# Side-chain swaps in a minibinder against major tail protein

The target is major tail protein.

Target sequence: MAKTGLSGIKYAELVDEKASAIVDMPGAIEAKLDVSSEITPLWADDGIYAVKSTGVSETKLELNVADLTTEMKRTLLGVKVVDGIEEYHKDMEPPYVCITWRQKHHEKGYVYYALLKGKFGIPSVEGKTKEDKVDYQTDTIEGQFLPRKSDGLVFLIGYDQNDGFTLEKFYERAYGMLPDGTITEEVSADLGK

Starting minibinder: SAEEDLLAHLREHARRFVESAGLDLSSPYNDVEIEFEFKGENVVIKHTIVMRPSPEDLRFDLQ

The predicted pose of the binder on its target:
Amino acid sequence: MAKTGLSGIKYAELVDEKASAIVDMPGAIEAKLDVSSEITPLWADDGIYAVKSTGVSETKLELNVADLTTEMKRTLLGVKVVDGIEEYHKDMEPPYVCITWRQKHHEKGYVYYALLKGKFGIPSVEGKTKEDKVDYQTDTIEGQFLPRKSDGLVFLIGYDQNDGFTLEKFYERAYGMLPDGTITEEVSADLGK
Amino acid sequence: SAEEDLLAHLREHARRFVESAGLDLSSPYNDVEIEFEFKGENVVIKHTIVMRPSPEDLRFDLQ
């Protein structure tokens, strides 16, 4: 039985929270996910329970890849490429992206993760972009993810053995959009991968 | 103390969350760190989850 491990990384550039194409990311070595939330504990008659007062406050993803290709740099980091030359402008602005991956479940099937809207290569709130830029570690990038404006969601987790789950629904929720919002019309052919 | 009891309950809740997400805590391909910071009446819970492909995953996920 294979062990629980990272696989199946896909990403897409977003325009108005819509993806237009889902692309596979090759060569991922490690994903480090940091999720913070803030709660106010409340006491009930038979014990304690937690009440979320602010929900998810911070979501960060650090990706280590074997080879950060020029296309990944262009799409994820906003690197401009002219005549095959990668230009790193002081004012570079990466696009919003959605990223998904899966992890083999310890019993059966896969757990799918989606970070719905974020940017890679943007430094932390400390503002030390030159010191905190991922590009001095050419095989490691870091992204910060925000709630989607359309529905407030930050991330999705889907276990493919849960009742009602389909991978099509998961990718539609992550990359596509509901008809009554900012909508993409299709999920790419990558769903069968 | 009540604060220590609360943190113990929060740790167990966070541990169950990691397990319910299907992560194998004994796997060398997963690492989990959970941090708590008490801020007045609120508690900040930070989950750090590190995930790596297994050798078998790499063979099946030709990218």

All structures and outcomes here are computed: a prediction of the interface, not an experiment, decides each verdict.

## Helix 1 and the paired strands

Round 1 makes the swap D5M in the starting binder, which is the first reference. D5 sits in helix 1 and only grazes target I48. Predicted affinity is essentially unaltered. M5 finds no steady partner, which suggests that the position is too peripheral to use a hydrophobic side chain. The reference keeps D5.

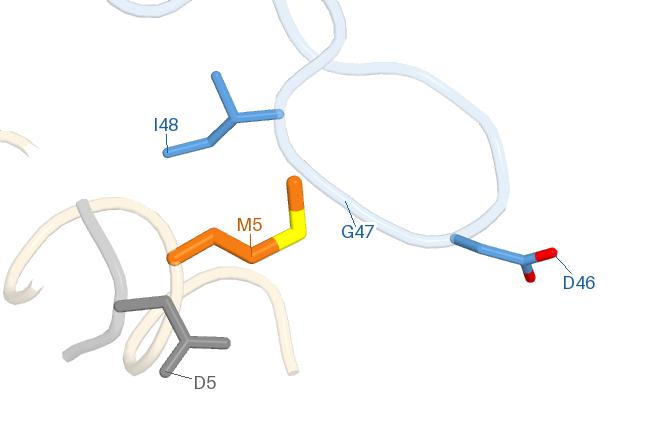
D5M near target D46, G47 and I48, with the old binder laid onto the new pose; the old side chain is gray, the new one orange and target residues blue. In every panel, a dashed line is a polar contact in that particular model; the text follows the consensus of the predictions, so the two can differ.

Round 2 changes the binder by I49P and R52V. I49, in strand 2, shares a backbone hydrogen bond with target L33. R52, in the following loop, bonds to the backbone of target L6 and forms a salt bridge with target E30. What follows is a large predicted impairment of binding, and neither swap is kept. The variant cannot be placed reliably on the target. Proline lacks the amide hydrogen used in strand pairing, and valine cannot form a salt bridge, so either may be responsible.

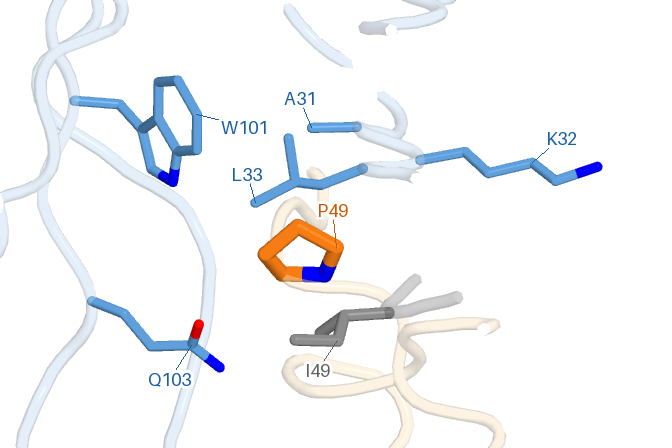
I49P, laid onto the earlier design's pose, beside target A31, K32, L33, W101 and Q103.

Round 3 concerns E19S, at a helix 1 residue that brushes target H106. Relative to the reference, predicted affinity is neither raised nor lowered, and E19 stays. S19 has no lasting contact, so the glutamate probably contributes little to the interface.

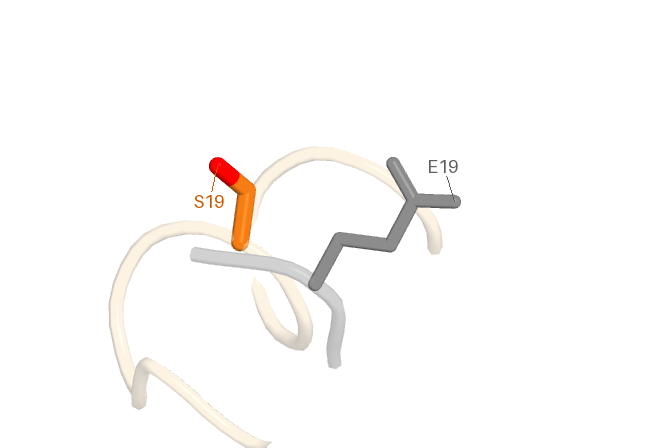
E19S, with no target residue close enough to be drawn.

Round 4 combines V43E and L62F. V43, in strand 2, pairs with the backbone of target I39 and rests against target P41, while L62 in helix 2 has no steady contact. Predicted affinity is severely compromised, and the reference stands. No dependable bound structure emerges. A charge beside the nonpolar I39 and P41 is a plausible cause, although L62F is not tested separately.

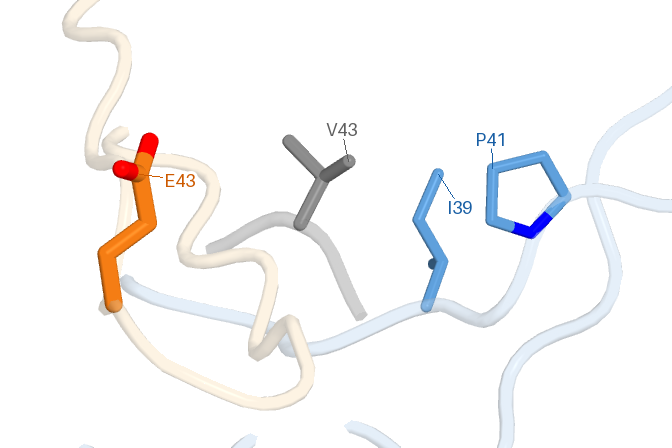
V43E, laid onto the earlier design's pose, beside target I39 and P41.

Round 5 changes the binder by H47D and R52V. H47, in strand 2, pairs with the backbone of target V35, and R52 engages target L6 and E30. Binding is predicted to be greatly impaired, so both swaps are dropped. The binder's placement is again uncertain. R52V recurs from round 2, which casts suspicion on losing the salt bridge, but aspartate is also a poor strand former.

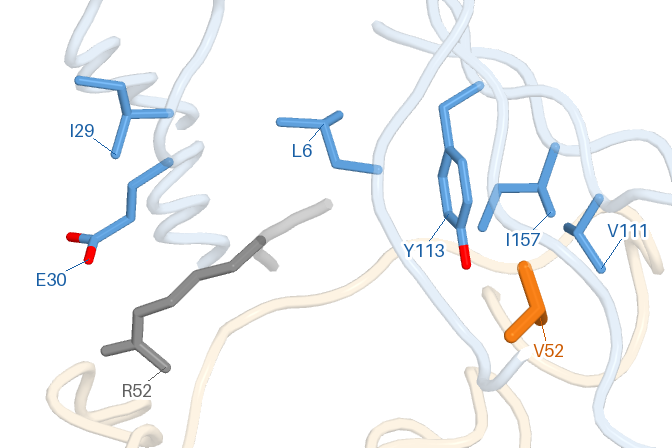
R52V, laid onto the earlier design's pose, with target residues including L6, I29 and E30.

Round 6 takes H47W together with E56Y. H47 pairs with target V35, and E56 in helix 2 lightly touches target M1 and A2. Computed affinity falls below that of the reference, which is retained. With no reliable pose, contacts cannot explain the loss, though tryptophan may be too bulky beside the paired strands.

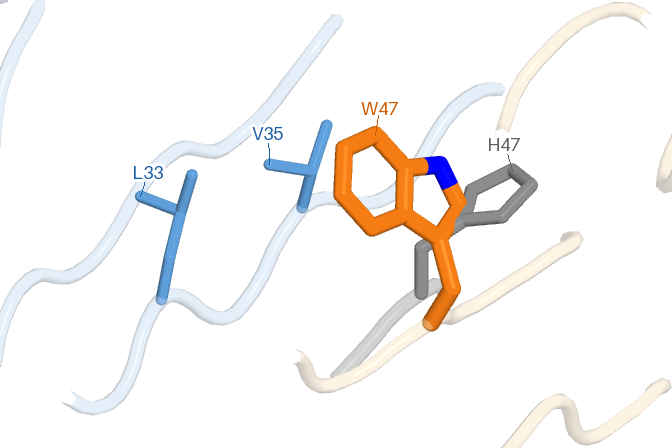
H47W with target L33 and V35.

## Helix 2 and the interface margins

Round 7 makes two swaps in helix 2, D57Q and F60E. D57 hydrogen-bonds to the backbone of target G5, and F60 has no regular partner. Predicted affinity is improved, and this variant becomes the reference. Q57 lies against target S7, E60 makes no steady contact, and binder L58 now meets target G27. The helix may settle better against these target loops, but neither swap can be credited alone.

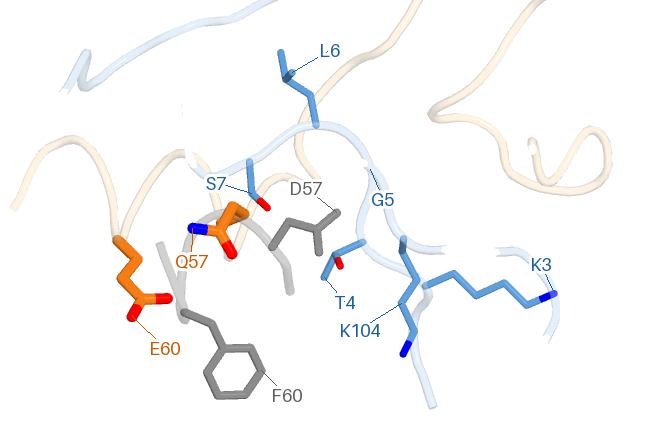
D57Q and F60E with target K3, T4, G5, L6, S7 and K104.

Round 8 changes the binder by D24E, in the loop after helix 1, where D24 rests against target H106. The predicted result is impaired binding, so D24 stays. E24 only skims H106, although binder E56 gains contact with target K3. Because the charge is conserved, the extra methylene probably spoils the fit.

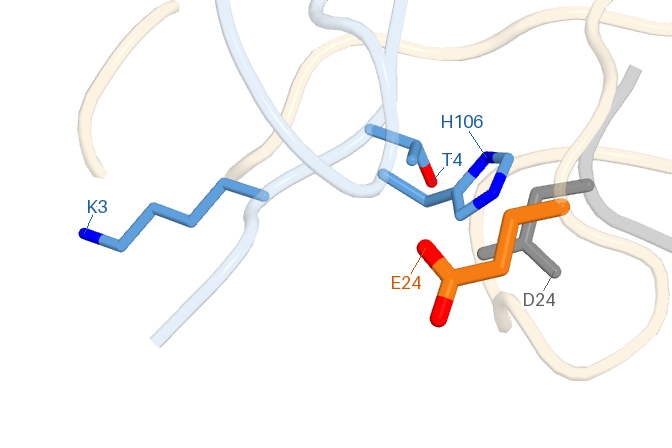
D24E with target K3, T4 and H106.

Round 9 brings in A2F and Y29W. Binder A2, in helix 1, sits against target W43, and the loop residue Y29 just reaches target G5. Relative to the reference, predicted affinity is sharply lowered, and the pair is discarded. F2 still meets W43, whereas W29 has no steady partner. Binder D5 and M51 gain contacts with target I48 and Y113, respectively, but binder L58 and L62 both leave target G27. One or both larger rings may shift the binder at the expense of helix 2.

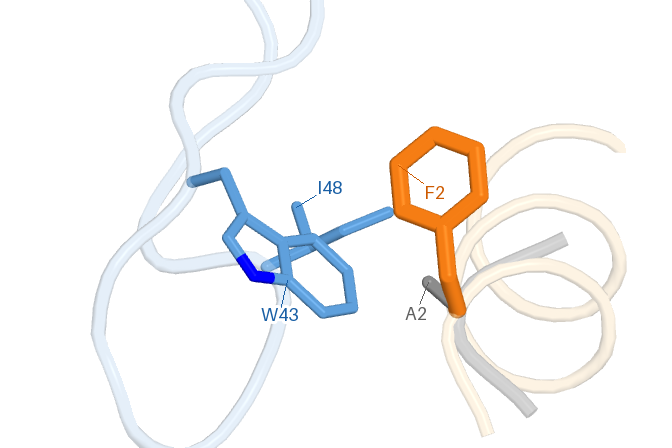
A2F with target W43 and I48.

## The end of helix 1, the loops and strand 2

Round 10 makes the single swap A21M. A21, at the end of helix 1, hydrogen-bonds through its backbone to target Y113. Predicted affinity is greatly improved, and M21 joins the reference. It keeps the hydrogen bond and adds packing against the Y113 ring. Along the helix, binder F17 gains target V35 and F155, and binder H13 gains target I39, although binder V43 no longer packs against I39. The flexible, nonpolar methionine probably fills space that alanine leaves empty and helps seat the helix on the target's strands.

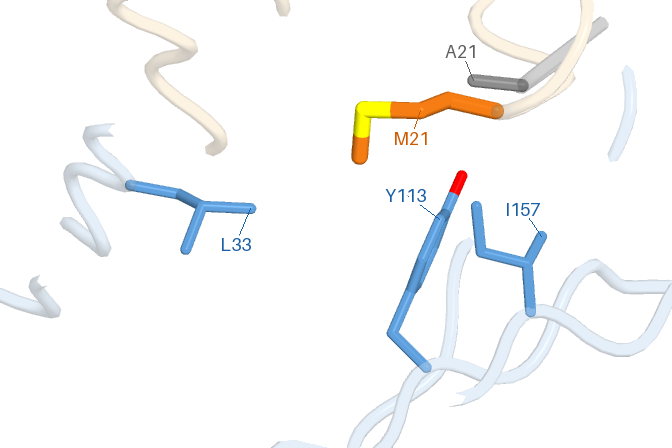
A21M with target L33, Y113 and I157.

Round 11 changes the binder by S20R and Q57D. S20, in helix 1, grazes target I157, while Q57 now lies against target K3 and G5 and bonds to the G5 backbone. Modelled binding is impaired, and the reference is unchanged. R20 has no steady contact, and D57 engages target L6 and S7. Binder M21, G22 and D24 form backbone hydrogen bonds to target K3, while H13 and F17 lose the contacts gained in round 10. The new polar bonds apparently do not make up for that packing.

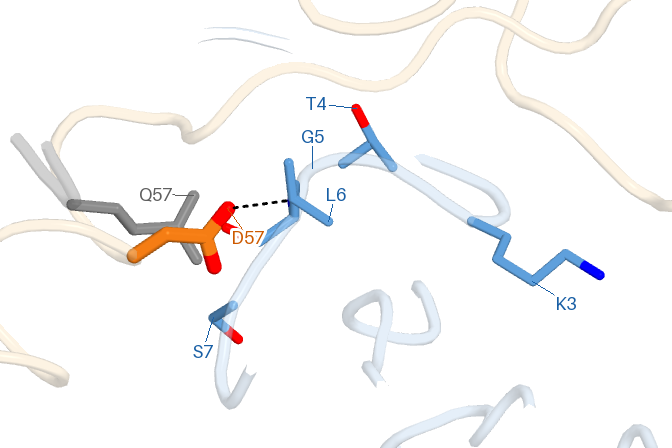
Q57D with target K3, T4, G5, L6 and S7.

Round 12 pairs I45Y with S54L. I45, in strand 2, bonds to the backbone of target S37 and packs against target I39. S54, in a loop, has only marginal contact with target A2 and G5. Expected affinity drops far below that of the reference, and neither swap is carried forward. Y45 preserves the backbone bond and touches S37 and I39, and L54 reaches target K3 and T4. However, binder H13, Q57 and L58 lose target I39, K3 and G27, respectively, which suggests that the added bulk displaces both helices.

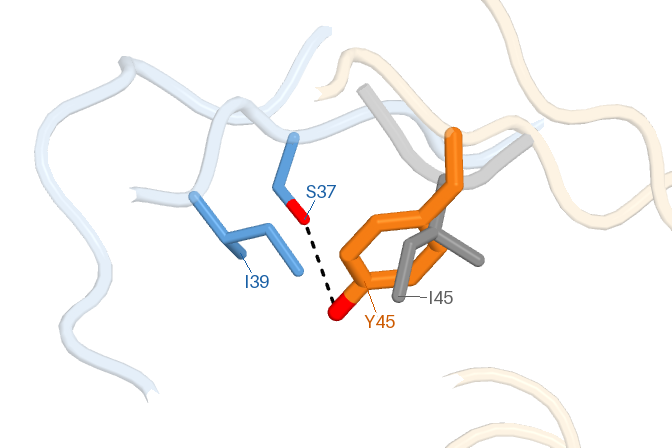
I45Y with target S37 and I39.

Round 13 applies D24S to the loop aspartate that lies against target H106. Predicted affinity is severely compromised, and D24 again stays. S24 contacts target A2 instead, and nearby binder residues hydrogen-bond to target K3 and T4. Binder F17 loses target F155, and binder M21 and M51 stop packing against target Y113. Together with round 8, this suggests that both the length and the carboxylate of aspartate help hold the loop at H106.

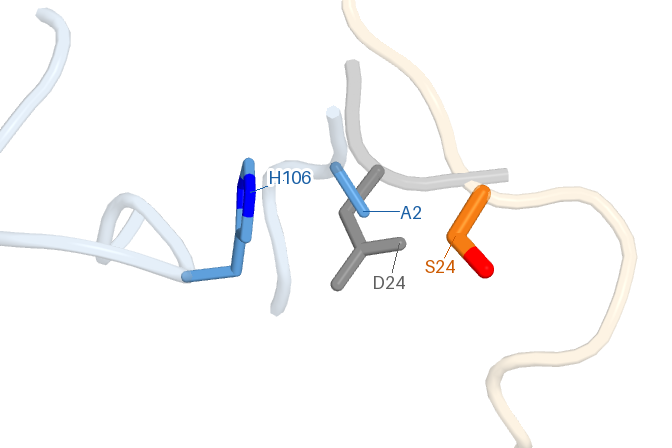
D24S with target A2 and H106.

## Helix 1 and strand 1

Round 14 changes the binder by D5E, where D5 skirts target D46, G47 and I48. No net effect on binding is predicted, and the reference stays. E5 remains in faint contact with G47 and I48. As with methionine in round 1, this outlying position seems tolerant.

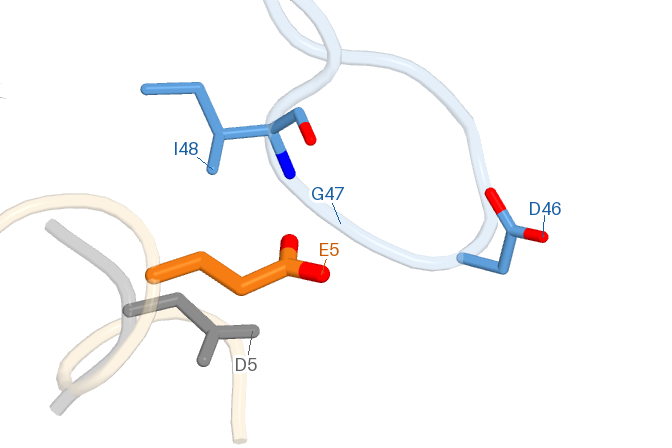
D5E with target D46, G47 and I48.

Round 15 involves L10F and L58I. L10, in helix 1, packs against target I39, and L58, in helix 2, against target G27. Relative to the reference, predicted affinity is lowered, so both swaps are set aside. F10 reaches target P41 as well as I39, but I58 has no steady contact. Binder L62 also leaves G27, Q57 leaves target K3, and M51 leaves target Y113. The aromatic ring may crowd the interface, or the β-branched isoleucine may suit helix 2 poorly.

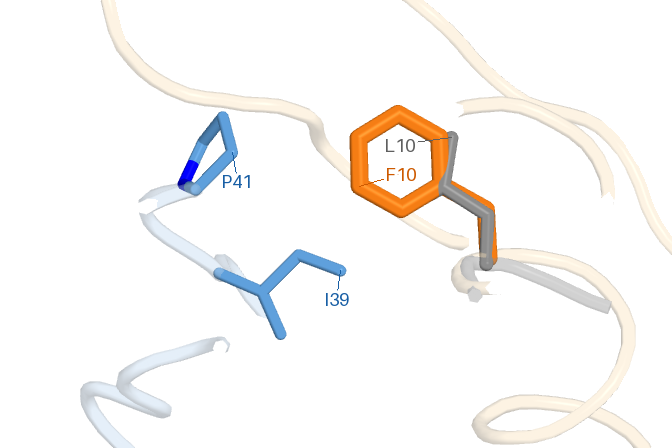
L10F with target I39 and P41.

Round 16 combines L10A and N30V. L10 touches target I39, and N30, in strand 1, hydrogen-bonds to target Q103. Predicted affinity is improved, and both swaps enter the reference. A10 still touches I39, and V30 packs against Q103 in place of the hydrogen bond. Binder N42 gains packing with target I39 and T40, while binder L6 loses target W43 and M51 loses target Y113. Alanine may ease the fit around I39, and valine favors strand geometry, but their contributions cannot be separated.

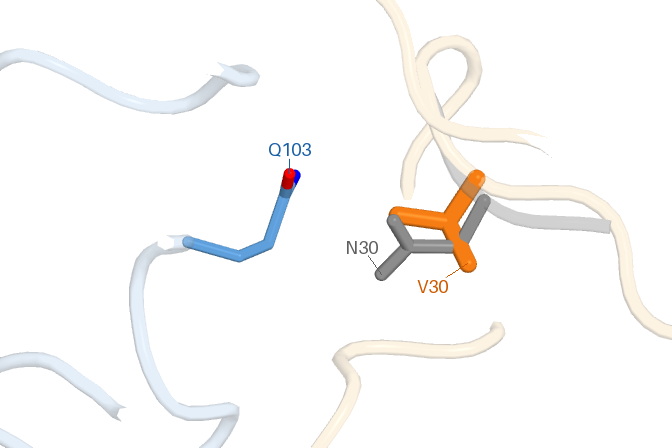
N30V with target Q103.

Round 17 changes the binder by V30L, at the valine resting on target Q103. What follows for predicted binding is no net effect, and V30 stays. L30 only brushes Q103, binder M51 gains packing with target A31, and binder H13 loses target V51. The position appears to accept either aliphatic residue, so close packing on Q103 is probably not essential here.

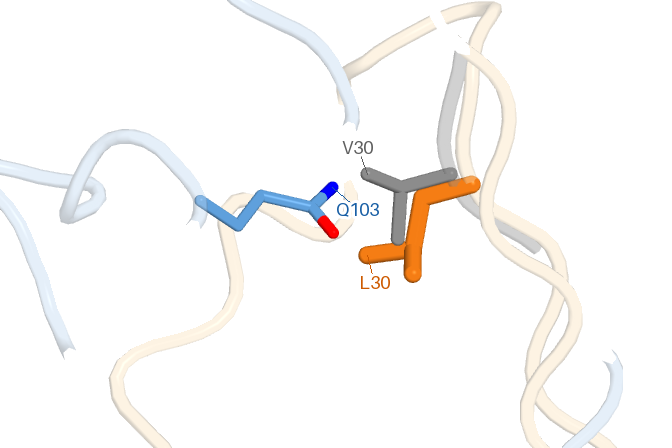
V30L with target Q103.

## The whole interface

The best design is the round 16 variant. It carries L10A, A21M, N30V, D57Q and F60E, and its predicted binding is far better than that of the starting binder.

Final sequence: SAEEDLLAHAREHARRFVESMGLDLSSPYVDVEIEFEFKGENVVIKHTIVMRPSPEQLREDLQ

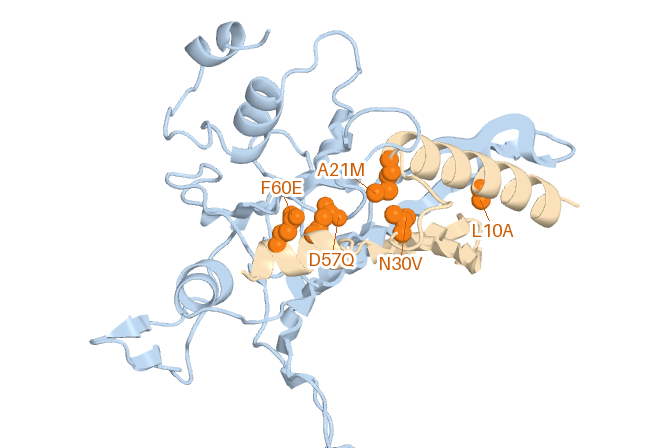
The final complex, with the target pale blue, the binder pale orange and the side chains that differ from the start as orange spheres.

The predictions favor a binder whose strand 2 pairs with the target's strand from A31 to I39, through the backbones of binder V43, I45, H47, I49 and M51. R52 follows with a salt bridge to target E30. Every variant that puts proline, an acid or a large aromatic residue into this strand fares worse, although each also carries a second swap.

The clearest predicted gain comes from a long, nonpolar side chain at binder position 21, where methionine meets target Y113 and is accompanied by packing from binder H13 and F17. Beside target H106, aspartate at position 24 is favored over both glutamate and serine. Two further preferences rest on paired swaps: a small residue at 10 with an aliphatic one at 30, and glutamine at 57 with glutamate at 60. In the final model, Q57 and E60 both engage target K3, the latter by a salt bridge, while L58 and L62 lie against target G27.

Binder positions 5 and 19 tolerate the swaps tried. Elsewhere, the predictions argue against extra bulk or new bonds to the target's N-terminal loop when they come at the cost of helix packing against target V35, I39, F155 or G27.